Target sequence, the adenosine 5'-monophosphoramidase HNT1 from Dikarya: MSSRMASCIFCKIIKGDIPSFKLFENEKVFAFLDINPLSRGHSLVIPKFHGEKLHDIPDDSLNEILPVAKKIAQAVGAKDYNILQNNGAIAHQVVPHVHFHMIPKPNETEGLGVKWPMQETDMDKLKALFEDIKSKM

Starting design, a 74-residue minibinder: GEELKKLSLEEKKALIDEKFAGKIREFAKTGDADLYFSIFIQEYRFVNAAANDIEETMKLLRHFYALFEEILAE

This is the structural model for those sequences.
């Protein structure tokens, strides 16, 4: 048994083989506290379906994620917060099972730190990109 | 401390293996919830002390989780 599902820590948490502080569960969604939080109330909302990246997850499962993340943010009392989902190691994905962070931002130092290195825009290239993307939608 | 931050990334990864592999194997055998939580608390304390920036933090966290998953698959 060497499948990624069998060794996945999040799959084991969903099954109850690894302990967690469960906040919510239904047929498609499992949510629990991050035990090494970036801020008080940092939570994870994950599909029960095992997929490494967002595009591997059925839409039915994705549809139920954000309402649960919203409910948890409200229960925590987070006024400002980030919803974050990373796809791939360069994008800082640590566990290869899709997970949505809800990360309270109570002040400028706690919570998620973000760089925003804007690039200079060439409007002709931007228009061409727009048309290319639209043609593939 | 400061001396831990000066180690190479590969040296930091090796310290994770040395410090945590045995504990993870014990958890895999016993299912002890307190041990599980203790491992993660100690690991994050190590990463906070050792990492010089966010990129190193992510690499060390990925290494730790990979180690954890590998041992649980044994």
């Amino acid at each position: 048994m060497s499948s990624r599902m069998a060794s996945c820590i999040f799959c084991k948490i969903i099954k109850g083989d690894i302990p967690s502080f469960k906040l919510f569960e239904n047929e498609k969604v499992f949510a629990f506290l991050d035990i090494n939080p970036l801020s008080r109330g940092h939570s994870l909302v994950i599909p029960k379906f095992h997929g490494e990246k967002l595009h591997d997850i059925p839409d039915d499962s994705l549809n139920e994620i954000l309402p649960v993340a919203k409910k948890i943010a409200q229960a925590v009392g987070a006024k400002d917060y980030n919803i974050l989902q990373n796809n791939g190691a360069i994008a800082h994905q640590v566990v290869p099972h899709v997970h949505f962070h809800m990360i309270p931002k109570p002040n400028e130092t706690e919570g998620l730190g973000v760089k925003w290195p804007m690039q200079e825009t060439d409007m002709d290239k931007l228009k061409a990109l727009f048309e290319d993307i639209k043609s593939k939608m | 401390g400061e001396e831990l931050k000066k180690l190479s990334l590969e040296e930091k990864k090796a310290l994770i293996d040395e410090k945590f592999a045995g504990k993870i194997r014990e958890f895999a055998k016993t299912g002890d919830a307190d041990l599980y939580f203790s491992i993660f608390i100690q690991e994050y304390r190590f990463v906070n002390a050792a990492a010089n920036d966010i990129e190193e933090t992510m690499k060390l966290l990925r290494h730790f989780y990979a180690l954890f998953e590998e041992i649980l698959a044994e």

The site on the target comprised a helical stretch bearing S7, I9 and K12, together with loop residues around I18, P19 and F21, at I35 and N36, and from A89 to V95. The binder's second and third helices covered the first two loop patches, while its fourth helix ran from target H92 to target K12. All structures were computed, as was every judgement that a mutation strengthened, weakened or preserved binding; nothing was measured. Each variant was made from and compared with the baseline, the best design up to that point.

The first variant combined F27→M and R62→V. Binder F27 had rested on target I18 and P19, while R62 had lain against target A89 and V94 and hydrogen-bonded to the A89 backbone. The result was a far worse predicted binder. No reliable complex could be modelled. Valine cannot make a side-chain hydrogen bond, but the cost could not be assigned to either mutation.

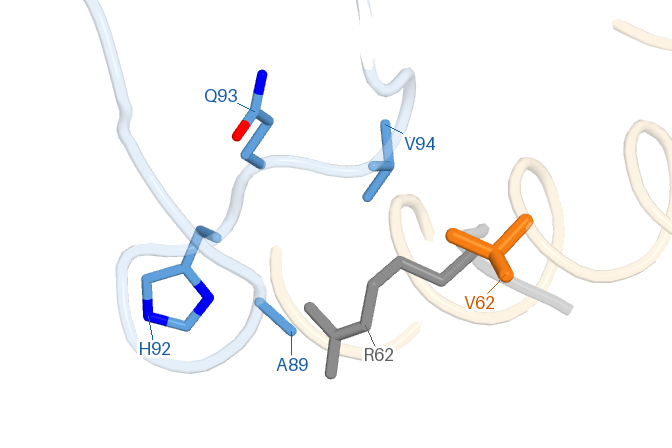
R62→V beside target A89, H92, Q93 and V94, with the old side chain in gray, the new one in orange and target residues in blue. Here and below, any dashes link polar atoms that lie close in one sampled model; only those that persist from model to model count as bonds in the text.

Next came F40→Y and E55→P, at binder residues that had touched target I35 and hydrogen-bonded to target H92, respectively. Predicted affinity worsened, and the binder's placement became uncertain. Proline would give up that hydrogen bond and might distort the fourth helix, although a new hydroxyl near the nonpolar I35 could also have contributed.

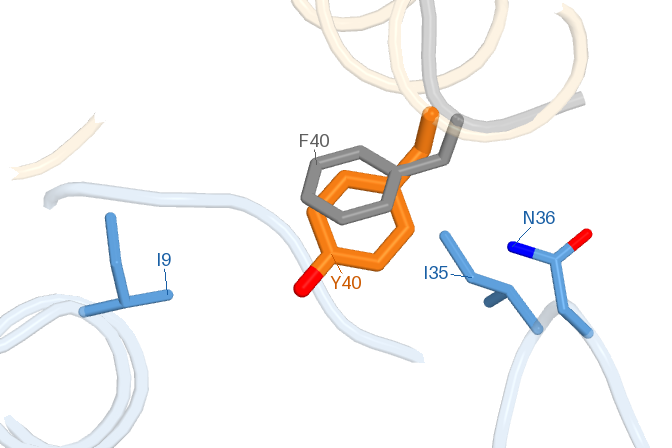
F40→Y with target I9, I35 and N36.

R62→N, at the contact with target A89 and V94, was paired with A73→D, where alanine had only grazed target S7. In the model, the pair appeared to leave the design worse at binding. No dependable pose emerged. Asparagine may have been too short to reach the A89 backbone, but the effect of the added aspartate was not tested separately.

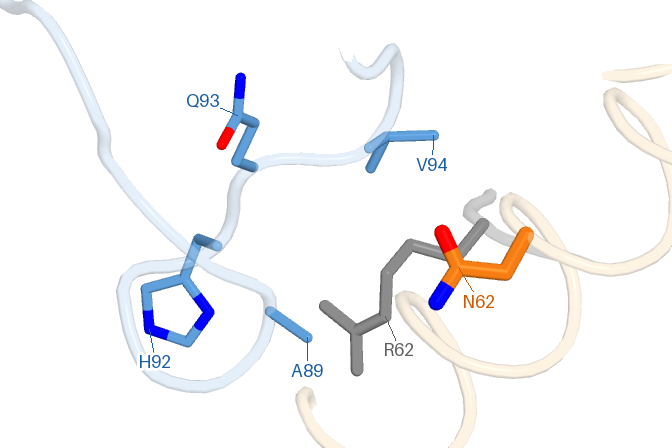
R62→N with target A89, H92, Q93 and V94.

L72→I altered a leucine near the end of the fourth helix that had leaned on target K12. This variant was predicted to bind about as well as the baseline and was not retained. Isoleucine kept the K12 contact, and binder Y36 gained one with target I35. Either isomer seemed adequate against the lysine, whose side chain is largely aliphatic.

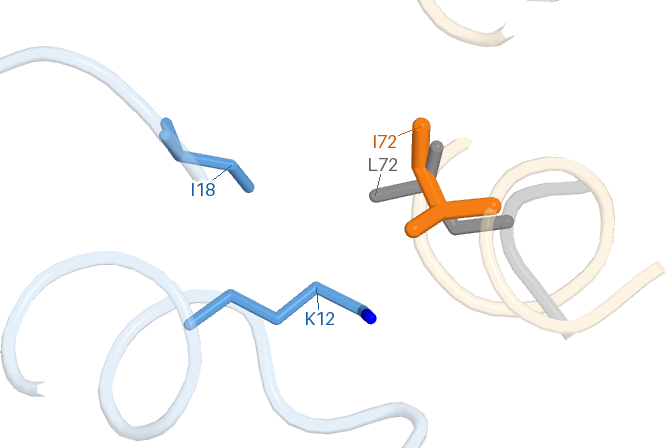
L72→I with target K12 and I18.

E55→D shortened the hydrogen-bond partner of target H92, while L72→F enlarged the residue on target K12. Computed affinity showed no real departure from the baseline, which stood. D55 scarcely reached H92, but F72 touched target S7 as well as K12, and binder E43 formed a hydrogen bond to target N36. These gains and losses may have offset one another.

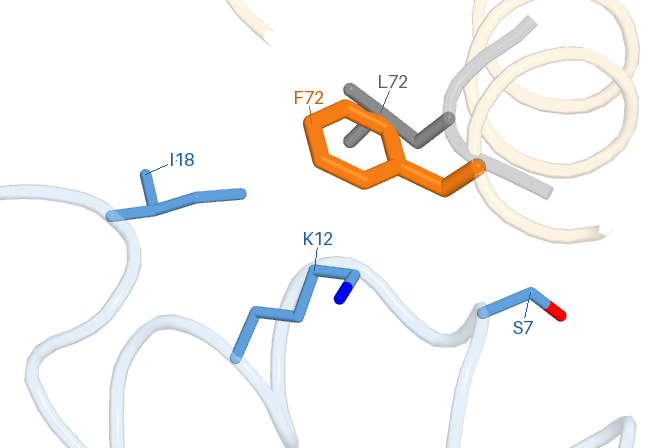
L72→F with target S7, K12 and I18.

F27→L, made alone, replaced the second-helix ring that had lain over target I18 and P19. The predicted consequence for complex formation was a large loss. The binder could not be placed with confidence, suggesting that hydrophobic character alone was insufficient here and that side-chain shape mattered.

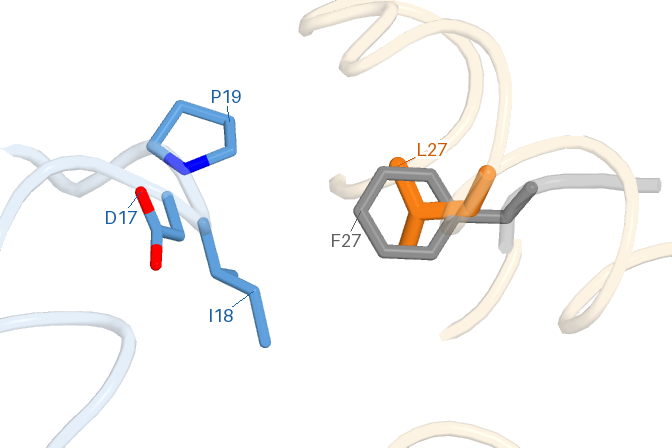
F27→L with target D17, I18 and P19.

F27→V and R62→Q again changed the contact with target I18 and P19 and that with target A89 and V94. Together they gave a better predicted binder, which became the baseline. V27 made no lasting contact with the target, whereas Q62 kept the arginine's contacts and added a hydrogen bond to the backbone of target Q93. An amide, able both to donate and to accept, suits exposed loop backbone, but this comparison could not show which mutation was responsible.

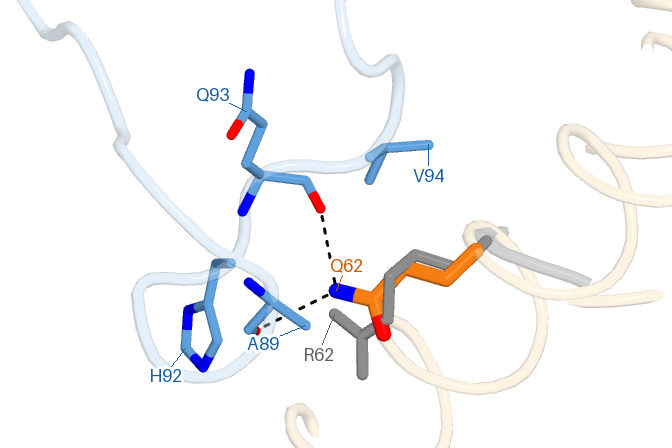
R62→Q with target A89, H92, Q93 and V94.

Y36→L, E55→Y and L72→V were then made together. Binder Y36 had covered target I18 and P19, E55 had hydrogen-bonded to target H92, and L72 in this baseline had touched target S7 and K12. Modelled affinity worsened sharply, and no trustworthy complex was obtained. Shrinking two packing residues while replacing a hydrogen-bond partner may have loosened several parts of the interface at once.

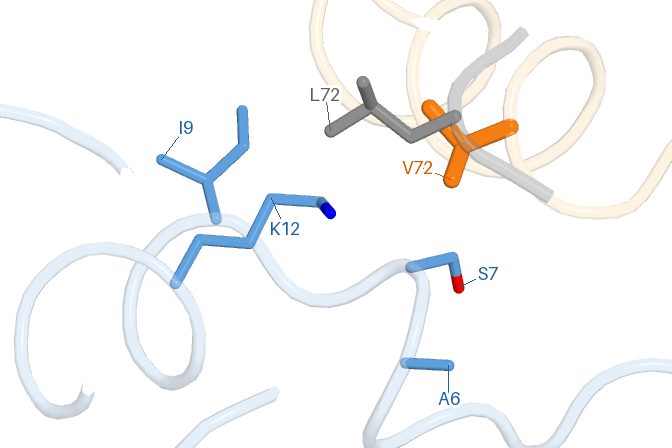
L72→V with target A6, S7, I9 and K12.

M58→L exchanged the fourth-helix methionine that had sat against target H92. In the model, it appeared to leave the design far worse at binding. The pose was unresolved, but a branched leucine plausibly could not follow the histidine ring as the longer, flexible methionine had.

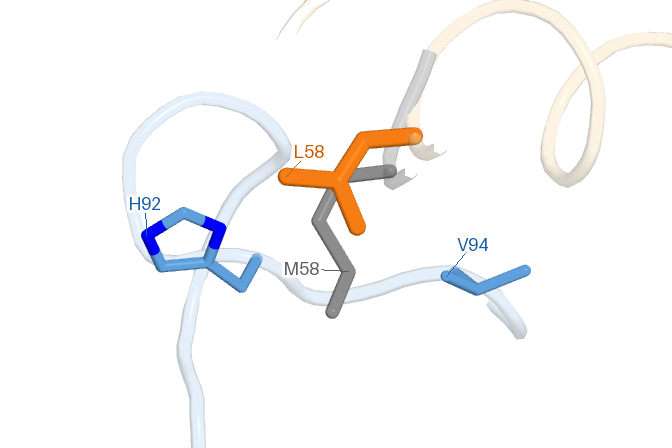
M58→L with target H92 and V94.

M58→H changed the same contact with target H92, this time alongside A73→E at the fringe near target S7. The variant was predicted to be a much worse binder than the baseline. Yet H58 both touched and hydrogen-bonded to H92, and E73 did likewise with S7. The contacts did not explain the loss, although both variants lacking M58 had now fared badly.

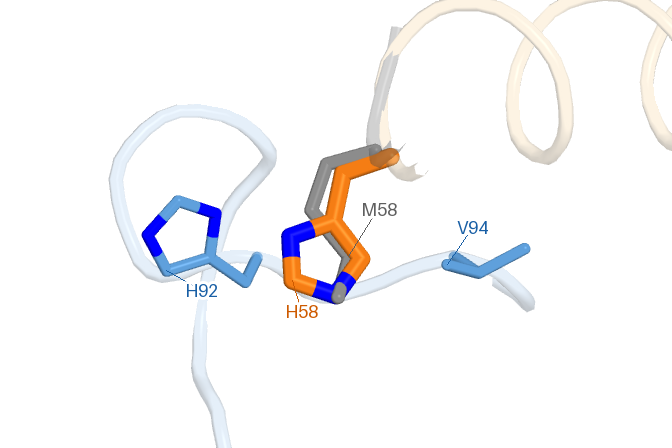
M58→H with target H92 and V94.

F68→I replaced a binder ring that had pressed on target I9. Computed affinity declined steeply from the baseline. Isoleucine still reached I9, so the mere presence of a contact was not enough; the broader phenylalanine probably filled this space more completely.

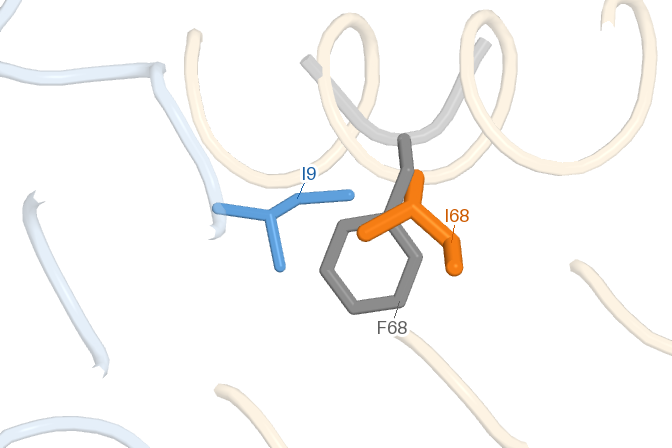
F68→I with target I9.

Q62→R restored arginine where glutamine had touched target A89 and V94 and bonded to the backbone of A89 and Q93. It made essentially no difference to predicted complex formation, and Q62 was kept. Arginine retained all but the Q93 bond, and binder F37 gained a contact with target S20. Because this variant differed from the starting design only by F27→V, the earlier gain probably owed more to valine than to glutamine, for reasons the contacts did not reveal.

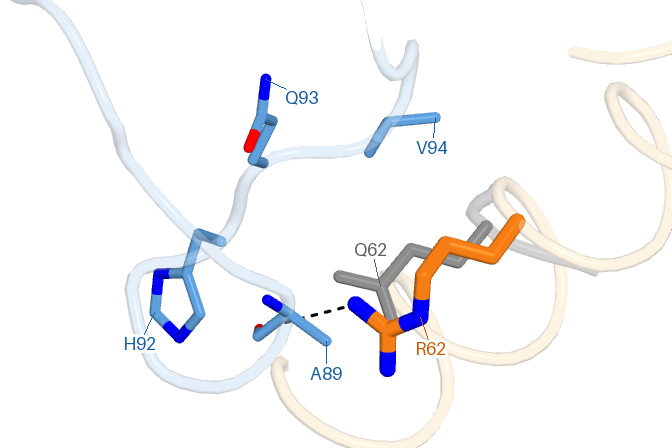
Q62→R with target A89, H92, Q93 and V94.

L61→K placed a charged residue where the binder's leucine had met target V94. This yielded a better predicted binder and was carried forward. K61 still lay against V94. Its methylene chain may have preserved the nonpolar contact while its amino group faced solvent, though no new interaction accounted for the gain.

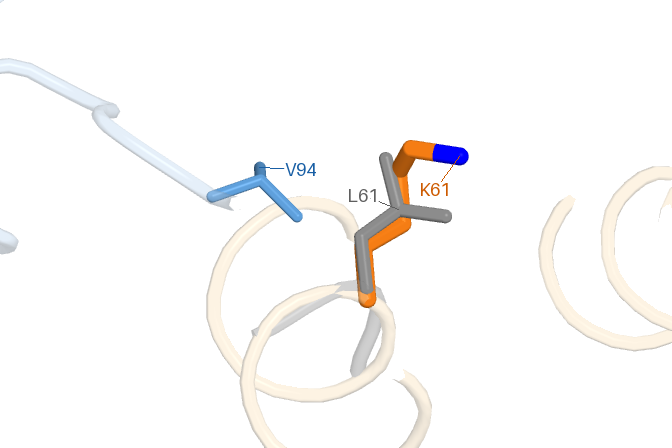
L61→K with target V94.

The following variant carried F37→Y, E43→L and F68→V. Binder F37 had nestled among target P19, F21 and I35, E43 had brushed target N36, and F68 had covered target I9. Predicted affinity fell greatly, leaving no credible pose. The result with F68→I made the still smaller valine a likely contributor, and a hydroxyl in the nonpolar surroundings of position 37 may have added to the cost.

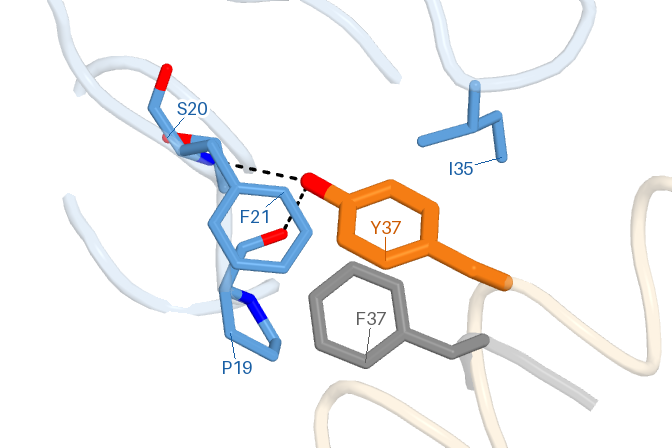
F37→Y with target P19, S20, F21 and I35.

D17→E, at a binder position with no persistent target contact, was combined with Q62→R, at the contact with target A89, Q93 and V94. In the model, the design appeared far worse at binding. E17 stayed clear of the target, while R62 touched A89 and V94 and kept the backbone bond to Q93 but not to A89. Arginine had been tolerated earlier, so either E17 or the new proximity of a like charge at K61 could have been responsible.

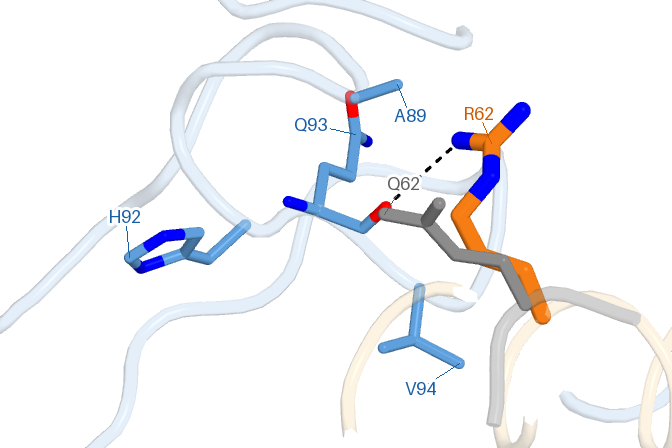
Q62→R with target A89, H92, Q93 and V94.

Y44→G removed a third-helix side chain that had abutted target N36. The variant was predicted to be a far better binder than the baseline, and replaced it. Glycine hardly touched N36, while binder F37 gained a contact with target S20. Since glycine usually destabilizes a helix, the gain suggested that tyrosine had crowded the target loop and that its removal let the helix settle more favorably.

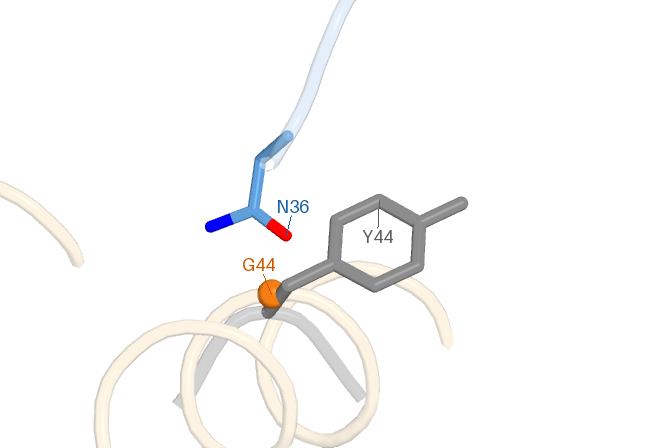
Y44→G with target N36.

V27→F returned the original ring to a position where valine had made no stable target contact. Computed affinity showed a large decline from the baseline. F27 reached target I18 but not P19, and binder F37 lost its contact with target S20. In this setting the ring may have disturbed the seating of the neighboring helix.

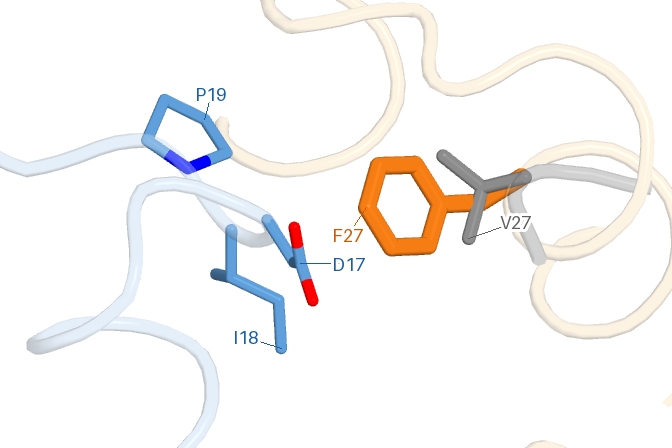
V27→F with target D17, I18 and P19.

V27→F was also made together with F40→M and E43→M. Binder V27 had stood off the target, F40 had touched target I35 and made a backbone hydrogen bond to target N36, and E43 had only skimmed N36. The predicted consequence for complex formation was a gain, and all three mutations entered the baseline. F27 now met both I18 and P19, and the methionines kept their predecessors' contacts, although binder F37 lost target S20 and binder E69 no longer rested on target S7. As V27→F alone had been harmful, one or both methionines evidently compensated, perhaps because removing the ring at position 40 left room for one at 27.

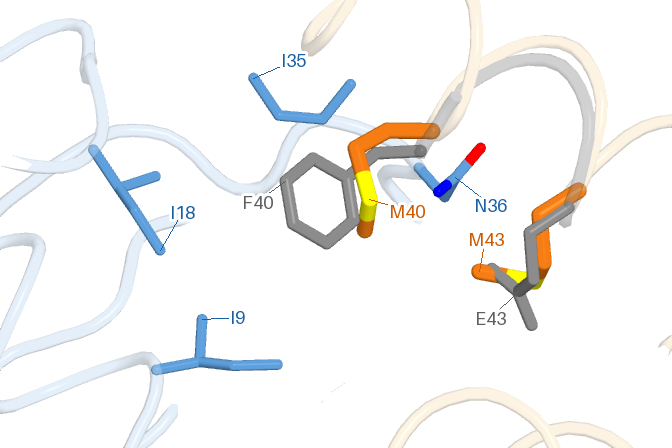
F40→M and E43→M with target I9, I18, I35 and N36.

M40→I introduced a branched side chain at the contact with target I35 and N36. It brought no appreciable change in predicted binding, and methionine was retained. Isoleucine preserved both the I35 contact and the backbone hydrogen bond to N36, suggesting that either medium-sized nonpolar residue could serve.

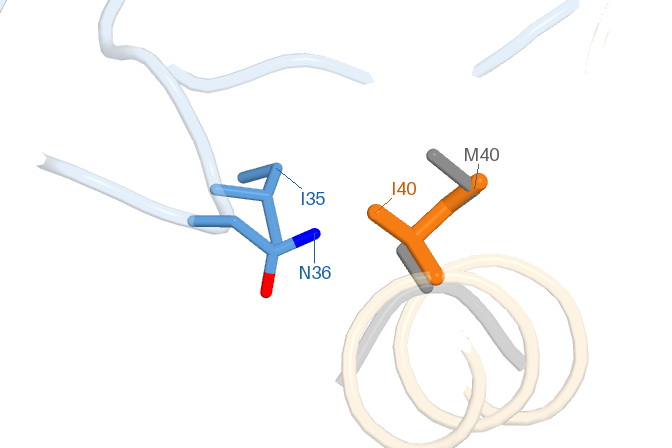
M40→I with target I35 and N36.

The best design overall carried F40→M, E43→M, Y44→G, L61→K and R62→Q, with position 27 back at phenylalanine. Its interface was modelled with confidence, and its predicted binding was far better than that of the starting design.

Final sequence: GEELKKLSLEEKKALIDEKFAGKIREFAKTGDADLYFSIMIQMGRFVNAAANDIEETMKLKQHFYALFEEILAE

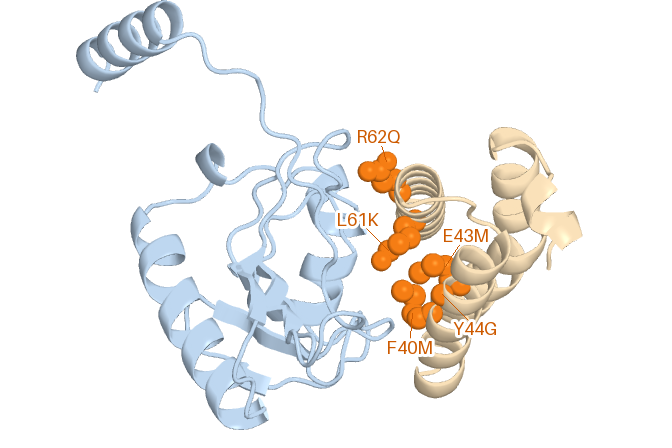
The whole final complex, with the target in pale blue, the binder in pale orange and side chains that differ from the start as orange spheres.

Taken together, the predictions favored a largely nonpolar binding face with a few polar anchors. Binder F27, A33, Y36 and F37 covered the target patch around I18 and P19, with F37 extending to F21 and I35. Methionine or isoleucine at binder position 40 suited target I35, and glycine at 44 was strongly preferred to tyrosine beside target N36. Position 27 depended on its context: valine was favored alongside F40 and E43, phenylalanine did well alongside M40 and M43, and leucine fared badly in the starting design.

Along the fourth helix, the favored design set E55 and M58 against target H92, lysine at 61 against V94, and a long polar residue at 62 against the backbone around A89, where glutamine served and arginine matched it in one setting only. Binder Y65, F68 and E69 gathered around target I9, while position 72 accepted leucine, isoleucine or, in a paired variant, phenylalanine against target K12. The predictions argued against replacing M58, shrinking F68 or keeping a bulky ring at 44, and against treating added hydrogen bonds as sufficient evidence of a better binder.